Client: A lone phenylalanine sits among the leucines, arginines and glutamates of a mostly helical site on the bacterial protein TnpV. That protein is my target, and my binder is an antibody Fv.

The target sequence: MELTYTKVGDYYIPDLALDDDTEYKIGVYGRMREKFLKEHHPGVYNRMVLFGELWKHLAEIDAACHERIDFLISVMAKQEGVTESSKASNQMEWVGRMNNIRNRAEEIVLRELVYT

The starting design: VH: EVQLVESGGGLVQPGGSLRLSCAASGFTISSFNMNWVRQAPGKGLEWVGEIKSKLLLGTTHYAESVKGRFTISRDDSKNSLYLQMNSLKTEDTAVYYCARAGPVLESDLDTGLLLGPWGQGTTVTVSS VL: DIVMTQTPLSLSVTPGQPASISCKSSQSSGDDDIYILVNWVLQKPGQSPQRLIYENSNRSSGVPDRFSGSGSGTDFTLKISRVEAEDVGVYYCMQYYDTYTFGQGTKLEIK

Predicted complex (target, then binder):
């Protein structure tokens, strides 16, 4: 664990994390959420930075986005007949349909969890 | 057992104010998006507004018909949802329900955009 | 904004026979890429609404398997394979796109 620092007023405060599971993973949806908060809710954004809560929030949003997207993909694929059997029959068509499903699921989830 | 119990309904004159409460039990109210839905006598369901979960920073959204007059709030220490209604009109006469919604952080096939469970409702009558 | 239109608005069914309720969504702003997820609720006489189907086709916990939901795009259907006396009430479709929007309701009665 390398020490990192957060600026609080005129001071730099070392960031401390426990060895167990306090490391937060920030993926693409977490980065989109950060940009949204910074641009549209700067007071909230700055407060979360000040109290060391930002990256926990961003990691939680990112994980929730992945969970929700995976669920919607499975529901939409079932409803639209995009199956392992259809993959075996015509792999190129299957790939196109799955990409379309992923894009639509992502648009839904971004509205639900990121741009709100 | 998950329960939602609304209270605070009553008779009020046009232009008046009223505050509705929704007590939640069996779940932590701040973990979910919470909603108010109303039903005028003999009419269908109409969405009133929402307050987002703590994860989504508790932001609120309202139907156009109530925007600027109604305010939704949550008290996490009391596990309760509130609807403050100001500048009431006769068309606000309805049974008011609170309802739990998603999305939530955990994998749960009953989450998402589904409204439920619902409370039993509280009646608001706005008349002269 | 999206409008949800249910047909029929009233339905009278002999016990044991199937029933079908249609729900059509409009599109706002002309966005052809809008994906609509429809939920169905039932309000039995004198009761608060209860959940039936979420996200087009998934039965909520405790809902009998004679209820099924289907559809995509703008056209959605709730089916009851064999209507029972306990199924009477008003059925609403609803969706979420920025806000929740309900259909007008379909009143189901037993002949």
């Amino acid at each position: 664990m390398e020490l990192t620092y957060t600026k609080v007023g005129d001071y730099y405060i070392p960031d401390l994390a426990l060895d167990d599971d306090t490391e937060y993973k920030i993926g693409v949806y977490g980065r989109m959420r950060e940009k949204f908060l910074k641009e549209h809710h700067p007071g909230v954004y700055n407060r979360m930075v000040l109290f060391g809560e930002l990256w926990k929030h961003l990691a939680e949003i990112d994980a929730a986005c992945h969970e929700r997207i995976d669920f919607l993909i499975s529901v939409m694929a079932k409803q639209e007949g995009v199956t392992e059997s259809s993959k075996a029959s015509n792999q190129m068509e299957w790939v196109g349909r799955m990409n379309n499903i992923r894009n639509r699921a992502e648009e839904i989830v971004l509205r639900e969890l990121v741009y709100t | 057992e998950v329960q939602l119990v609304e209270s605070g309904g009553g008779l009020v004159q046009p232009g008046g104010s009223l505050r509705l409460s929704c007590a939640a039990s069996g779940f932590t109210i701040s973990s979910f998006n919470m909603n108010w839905v109303r039903q005028a006598p003999g009419k269908g369901l109409e969405w009133v507004g929402e307050i987002k979960s703590k994860l989504l920073l508790g932001t609120t959204h309202y139907a156009e018909s109530v925007k600027g007059r109604f305010t939704i709030s949550r008290d996490d220490s009391k596990n309760s949802l509130y609807l403050q209604m100001n500048s009431l009109k006769t068309e606000d006469t309805a049974v008011y329900y609170c309802a739990r919604a998603g999305p939530v952080l955990e994998s749960d096939l009953d989450t998402g955009l589904l409204l439920g469970p619902w409370g039993q409702g509280t009646t608001v009558t706005v008349s002269s | 904004d999206i409008v949800m239109t249910q047909t029929p608005l009233s339905l009278s069914v002999t016990p044991g026979q199937p029933a079908s309720i249609s729900c059509k969504s409009s599109q706002s702003s002309g966005d052809d890429d809008i994906y609509i997820l429809v939920n169905w609720v039932l309000q039995k006489p004198g009761q608060s609404p209860q959940r039936l189907i979420y996200e087009n086709s998934n039965r909520s916990s405790g809902v009998p398997d004679r209820f099924s939901g289907s559809g995509s795009g703008t056209d959605f259907t709730l089916k009851i394979s064999r209507v029972e006396a306990e199924d009477v009430g008003v059925y609403y479709c609803m969706q979420y796109y920025d806000t929740y929007t309900f259909g007008q309701g379909t009143k189901l009665e037993i002949k």

How do they meet?

Consultant: Every structure here, and every gain, loss or unchanged result, is computed rather than measured. HC and LC mark the binder's heavy and light chains, and numbering is sequential along each chain, not by an antibody scheme.

In the starting model, leucines from CDR-H2 and CDR-H3 lie across the site, with HC L109 against that phenylalanine, target F71. LC Y35 and L37 cover target I108, while LC E55 forms a salt bridge with target R68.

Client: What does LC Y97V do?

Consultant: The tyrosine, in CDR-L3, rests against target R111. Predicted binding is essentially unchanged, so the starting design remains the running best. Valine only grazes the arginine, and LC D33 no longer sits close to the like charge of target E107. The ring appears dispensable here.

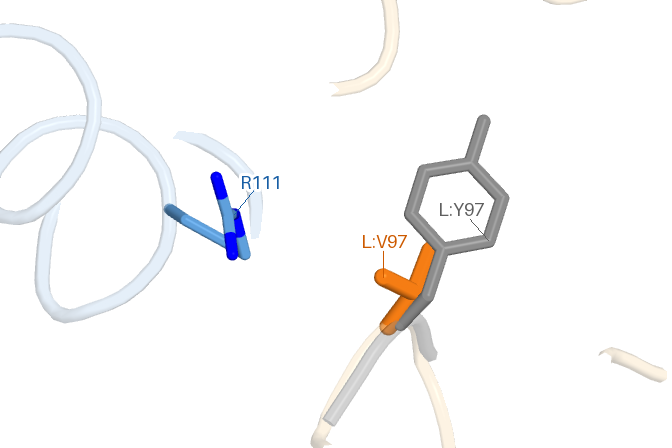
LC Y97V beside target R111, with the old side chain in gray (overlaid on the new pose), the new one in orange and the target residue in blue. In every panel, a dashed line is a polar contact in that particular model; only those that persist from model to model count as bonds in the text.

Client: And HC L56S together with LC N58Y?

Consultant: HC L56, in CDR-H2, lies against target L113 and T116, and LC N58, in CDR-L2, just brushes target V75. This mutant is predicted to bind far worse. No reliable pose emerges, so its contacts are unknown. Serine may give up useful hydrophobic burial, or tyrosine may fit badly.

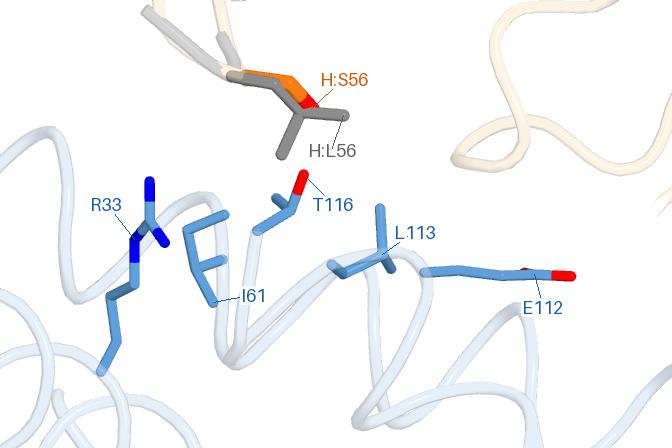
HC L56S with target R33, I61, E112, L113 and T116.

Client: What about HC F32Y with HC D108L?

Consultant: Neither HC F32 in CDR-H1 nor HC D108 in CDR-H3 touches the target consistently. The pair comes out ahead in the prediction and becomes the running best. The new leucine meets target F71, while the tyrosine finds no lasting partner. LC S57 also settles against target Q79, and LC D33 loses its close approach to target E107. Offering an aromatic ring a nonpolar neighbor instead of a carboxylate plausibly helps, though neither replacement can take the credit alone.

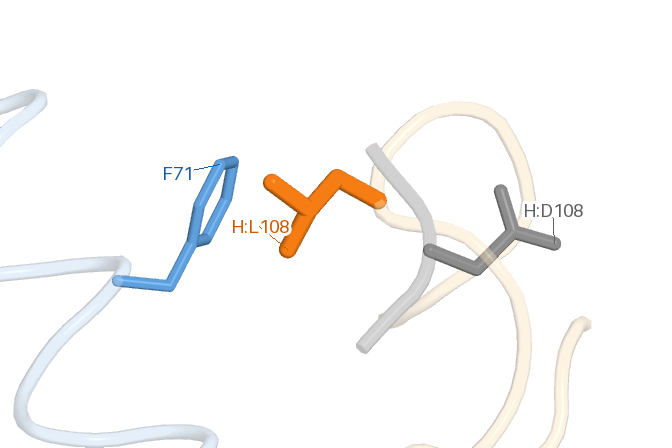
HC D108L with target F71.

Client: How does LC Y97S fare?

Consultant: The tyrosine still leans on target R111. Serine is predicted to weaken binding and is not kept. It hardly reaches the arginine, and the backbone hydrogen bond between LC E55 and target Q79 disappears. Since valine is tolerated, albeit in the starting design, this position may need some nonpolar bulk more than it needs a ring.

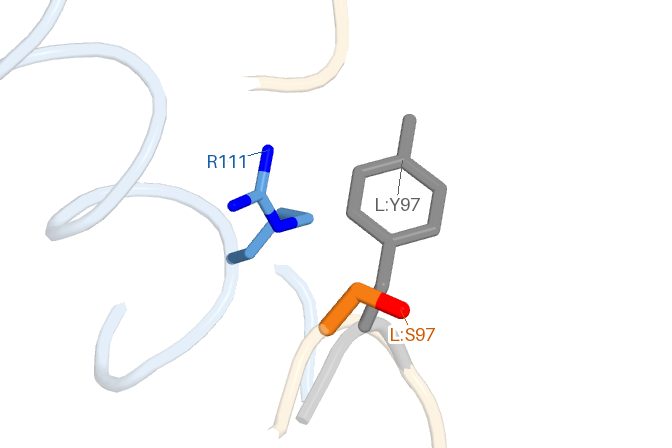
LC Y97S with target R111.

Client: What happens with HC P103I?

Consultant: This CDR-H3 proline touches target L113 in the starting design but has no stable contact in the running best. The predicted effect is positive, and isoleucine is carried forward. It has no steady partner in this model either, and HC L105 leaves target A64, so the contacts do not explain the gain. Releasing proline's constraint on the backbone might let the loop sit more comfortably.

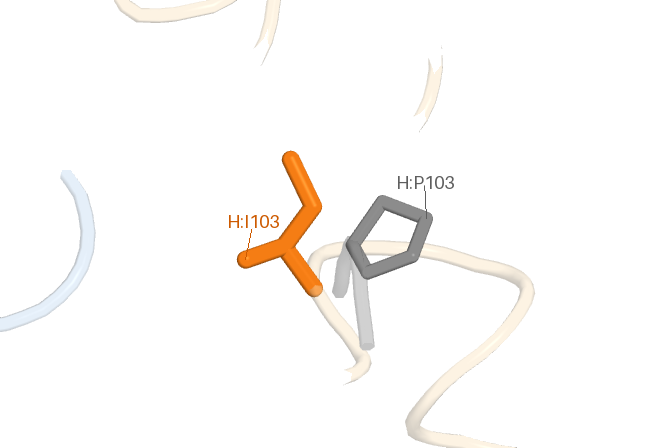
HC P103I, with no target residue near enough to draw.

Client: And reversing a charge, with LC D33R?

Consultant: The aspartate, in CDR-L1, is at the edge of contact with target E107. The mutant underperforms in silico and is dropped. Arginine could in principle pair with that glutamate, but it holds on to nothing. HC L105 regains target A64, while LC N56 loses its hydrogen bond and packing with target Q79, which may account for the decline.

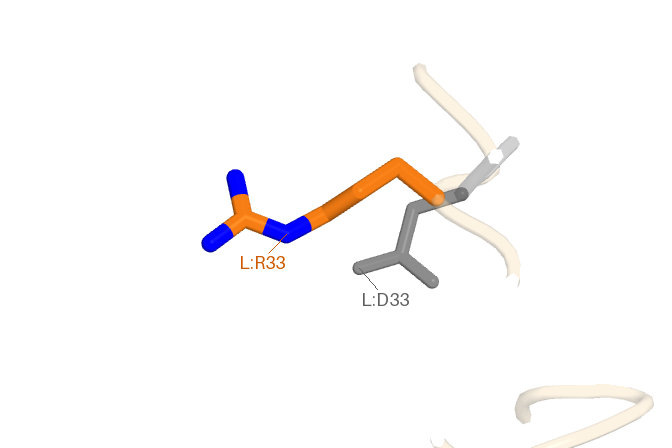
LC D33R, with no target residue within drawing range.

Client: What does LC L37V give?

Consultant: This CDR-L1 leucine nestles against target L72 and I108. Valine comes out far behind in the prediction. It keeps neither contact, and the pose shifts: HC I103 reaches target R68, but HC L113 leaves target E112, LC Y35 leaves target E107, and LC N56 loses its hydrogen bond to target Q79. Valine is probably too short for this hydrophobic patch, so leucine stays.

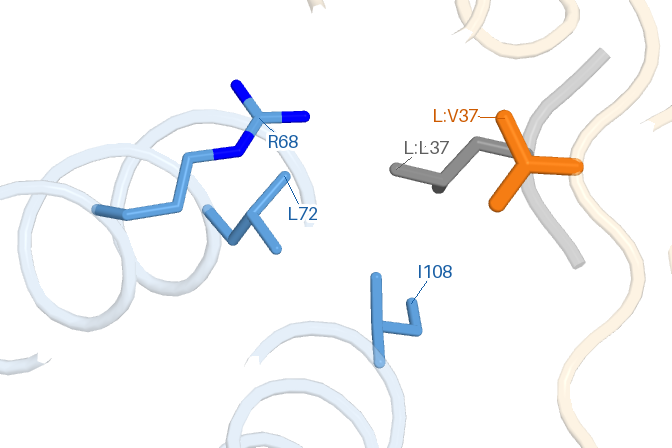
LC L37V with target R68, L72 and I108.

Client: Suppose HC L108D is combined with LC T99G?

Consultant: In the running best, HC L108 lies against target E67, and LC T99 in CDR-L3 has no regular contact. The combination is predicted to weaken binding greatly. Neither new residue engages the target, and the pose moves, costing LC contacts with target R104, L72 and Q79. Aspartate could be repelled by target E67, and glycine could loosen its loop; the two effects cannot be separated.

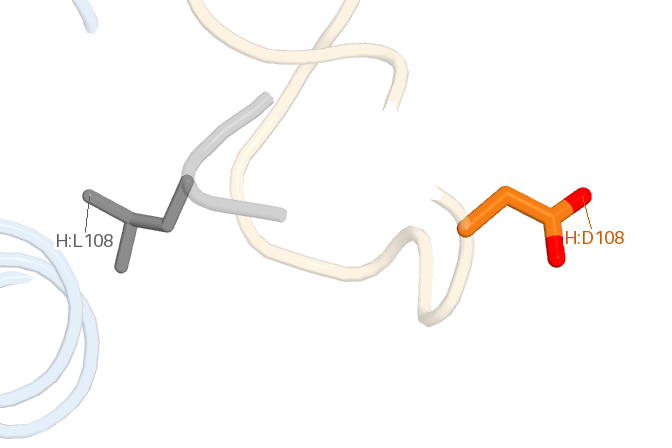
HC L108D, with the old binder overlaid on the new pose and no target residue close enough to show.

Client: What about LC N58L?

Consultant: The asparagine now rests on target V75. With leucine the design is predicted to bind better, making it the running best. The new side chain spans target F71 and V75, although LC N56 lets go of target Q79. This replacement comes alone, so the gain belongs to it, probably because a hydrocarbon suits that nonpolar surface better than an amide does.

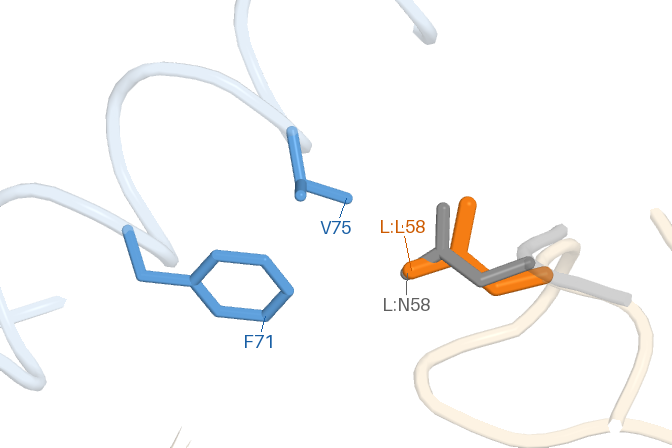
LC N58L with target F71 and V75.

Client: And HC G112D?

Consultant: This CDR-H3 glycine skims target R68. The predicted effect is negative, so glycine stays. Aspartate also only skims the arginine, forming no salt bridge, and HC L108 loses its packing against that same residue. The added charge may disturb its neighbors without gaining a partner.

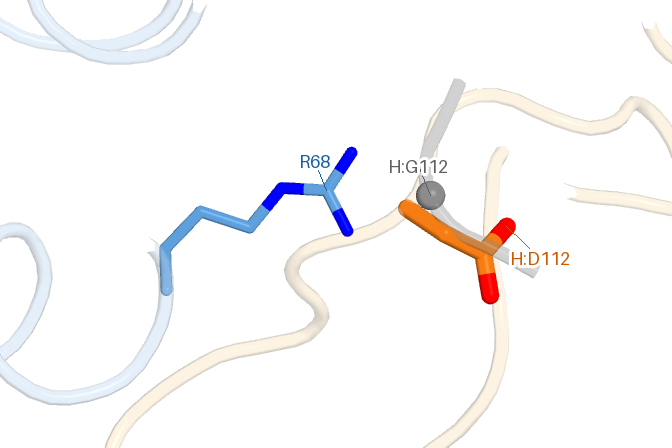
HC G112D with target R68.

Client: How about HC E106R plus LC Y97V?

Consultant: HC E106, in CDR-H3, has no persistent contact, while LC Y97 now both lies against target R111 and hydrogen-bonds to it. The prediction is roughly a tie, and the running best stands. HC R106 gains a backbone hydrogen bond with target E67. Valine scarcely meets target R111, and LC D98 loses its salt bridge there. Gains and losses may cancel, or each may matter little.

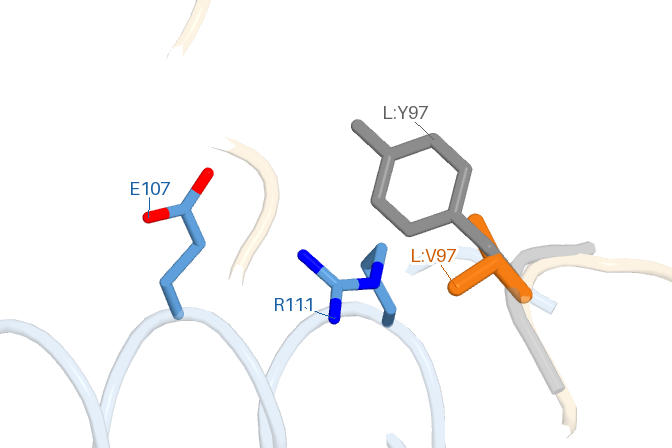
LC Y97V with target E107 and R111.

Client: What does LC L58H do?

Consultant: The leucine covers target F71 and V75. Histidine is predicted to bind much worse and is not adopted. It makes no sustained contact with the target, which suggests that a polar, rigid ring is a poor substitute on this greasy surface.

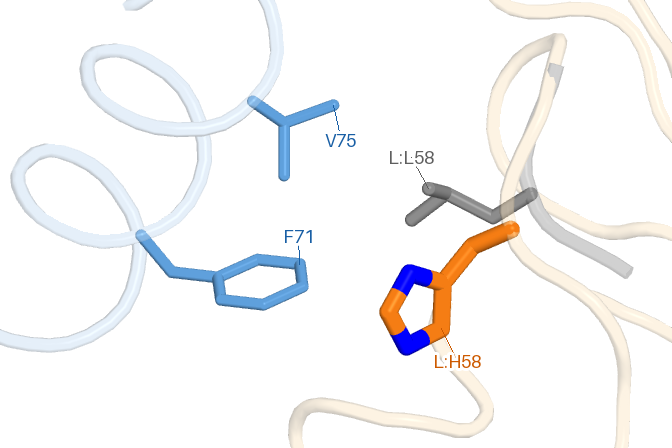
LC L58H with target F71 and V75.

Client: And HC L55I alongside LC L58F?

Consultant: HC L55, in CDR-H2, sits on target E60 and I61, and LC L58 on target F71 and V75. In silico, the mutant underperforms by a wide margin. Isoleucine keeps its neighbors and adds a backbone hydrogen bond with target H57, whereas phenylalanine retains only target V75. LC Y35 trades target E107 for M76, and LC S57 stops packing against target Q79. Lost coverage of target F71 is a plausible cause, but the isoleucine may contribute.

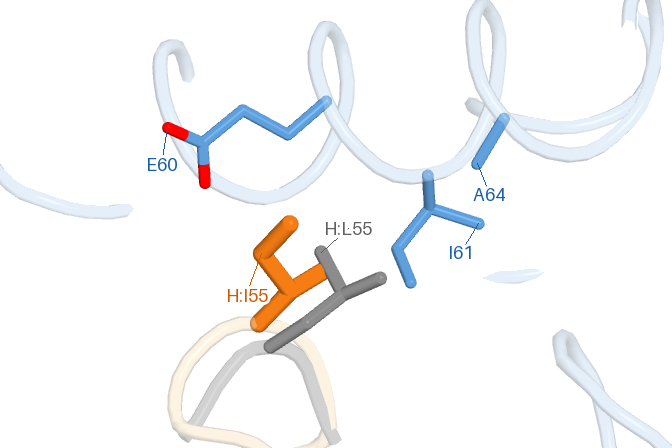
HC L55I with target E60, I61 and A64.

Client: What comes of HC L109F?

Consultant: This CDR-H3 leucine touches target F71. Predicted binding stays about level, and leucine is retained. Phenylalanine finds no steady contact, so no ring stacking results, and HC L108 slips off target R68. This particular contact with target F71 seems to contribute little.

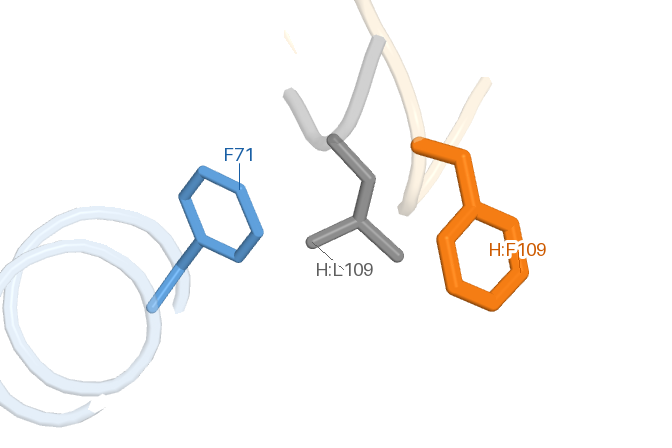
HC L109F with target F71.

Client: What about HC L55P with LC L58I?

Consultant: The HC leucine contacts target E60 and I61, and the LC leucine target F71 and V75. Together the replacements come out behind in the prediction. Isoleucine preserves its contacts, while proline makes a backbone hydrogen bond with target H57 but gives up the packing. That points toward proline, although isoleucine's different branching could also carry a cost.

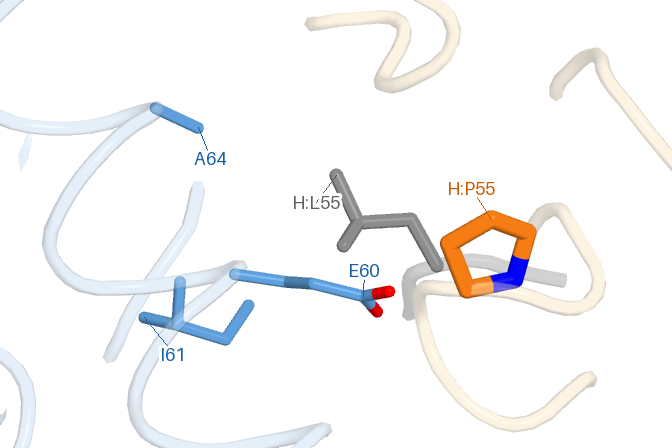
HC L55P with target E60, I61 and A64.

Client: And LC Y35F with LC L37I?

Consultant: In CDR-L1, the tyrosine lies along target R104, E107 and I108, and the leucine against target L72 and I108. This pair is predicted to weaken binding. Phenylalanine loses target E107, isoleucine keeps the leucine's partners, and LC E55 picks up target F71. The missing hydroxyl or the altered branching may be responsible, conservative as both replacements look.

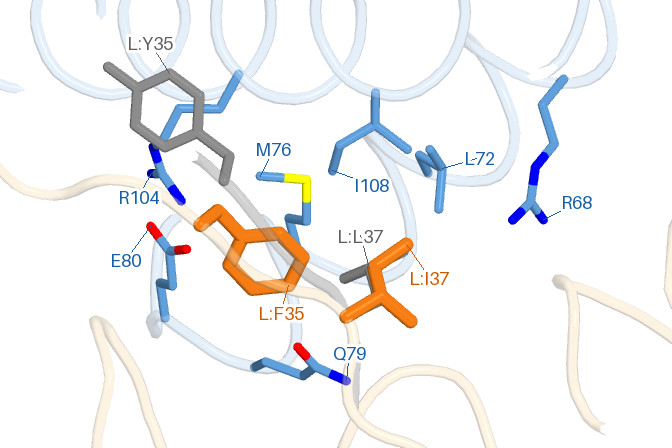
LC Y35F and L37I with target residues including L72, M76, R104 and I108.

Client: How do HC L108M and HC G112Y fare together?

Consultant: The leucine presses on target A64 and R68, and the glycine lightly touches that arginine. The mutant is predicted to bind worse. Tyrosine lies against target E112 and L113 and hydrogen-bonds to the backbone of the former, and HC E106 gains a backbone hydrogen bond with target E67. Methionine, however, has no stable contact. Losing the leucine may outweigh the additions, or the loop may need glycine's flexibility.

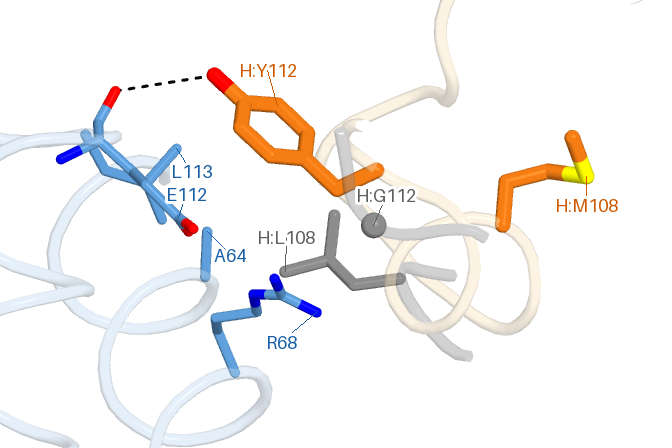
HC G112Y and L108M with target A64, R68, E112 and L113.

Client: Which design is best overall?

Consultant: The one carrying HC F32Y, HC P103I, HC D108L and LC N58L. It is predicted to bind far better than the start, with moderate confidence in the modelled interface.

Its sequence: VH: EVQLVESGGGLVQPGGSLRLSCAASGFTISSYNMNWVRQAPGKGLEWVGEIKSKLLLGTTHYAESVKGRFTISRDDSKNSLYLQMNSLKTEDTAVYYCARAGIVLESLLDTGLLLGPWGQGTTVTVSS VL: DIVMTQTPLSLSVTPGQPASISCKSSQSSGDDDIYILVNWVLQKPGQSPQRLIYENSLRSSGVPDRFSGSGSGTDFTLKISRVEAEDVGVYYCMQYYDTYTFGQGTKLEIK

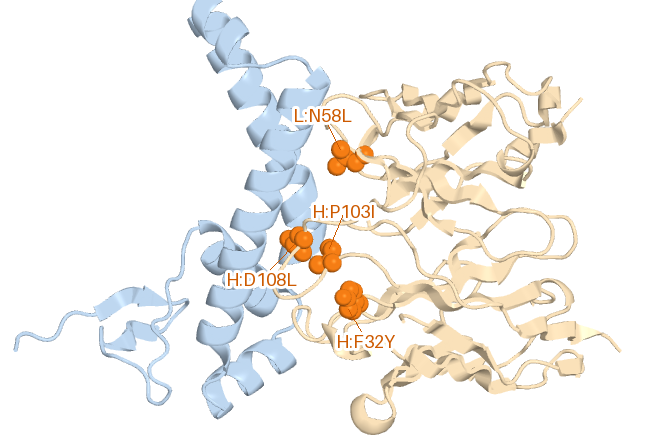
The whole final complex, with the target in pale blue, the binder in pale orange and side chains that differ from the start as orange spheres.

Client: So what does this target want from a binder?

Consultant: The predictions favor leucine-sized hydrophobic side chains laid along its helices. The clearest cases are LC L58 on target F71 and V75, and LC L37 on target L72 and I108. They also lean toward HC L108 by target A64 and R68, HC L55 on target E60 and I61, HC L56 on target L113 and T116, and LC Y35 by target R104, E107 and I108, though that evidence comes from paired replacements. Within CDR-H3 they prefer isoleucine to proline at HC 103, which touches target L113 in the final model, and favor keeping glycine at HC 112.

Polar contacts complete the modelled interface: LC E55 with target R68 and Q79, LC S57 with target Q79, and LC Y97 and D98 with target R111. Of these, only LC 97 is varied, and it tolerates valine but not serine. HC 109 also has some latitude, accepting phenylalanine.

The predictions argue against shortening LC L37, putting polar or ring-shaped side chains at LC 58, and adding a charge merely because an opposite one lies nearby. They favor a close nonpolar fit over extra bulk.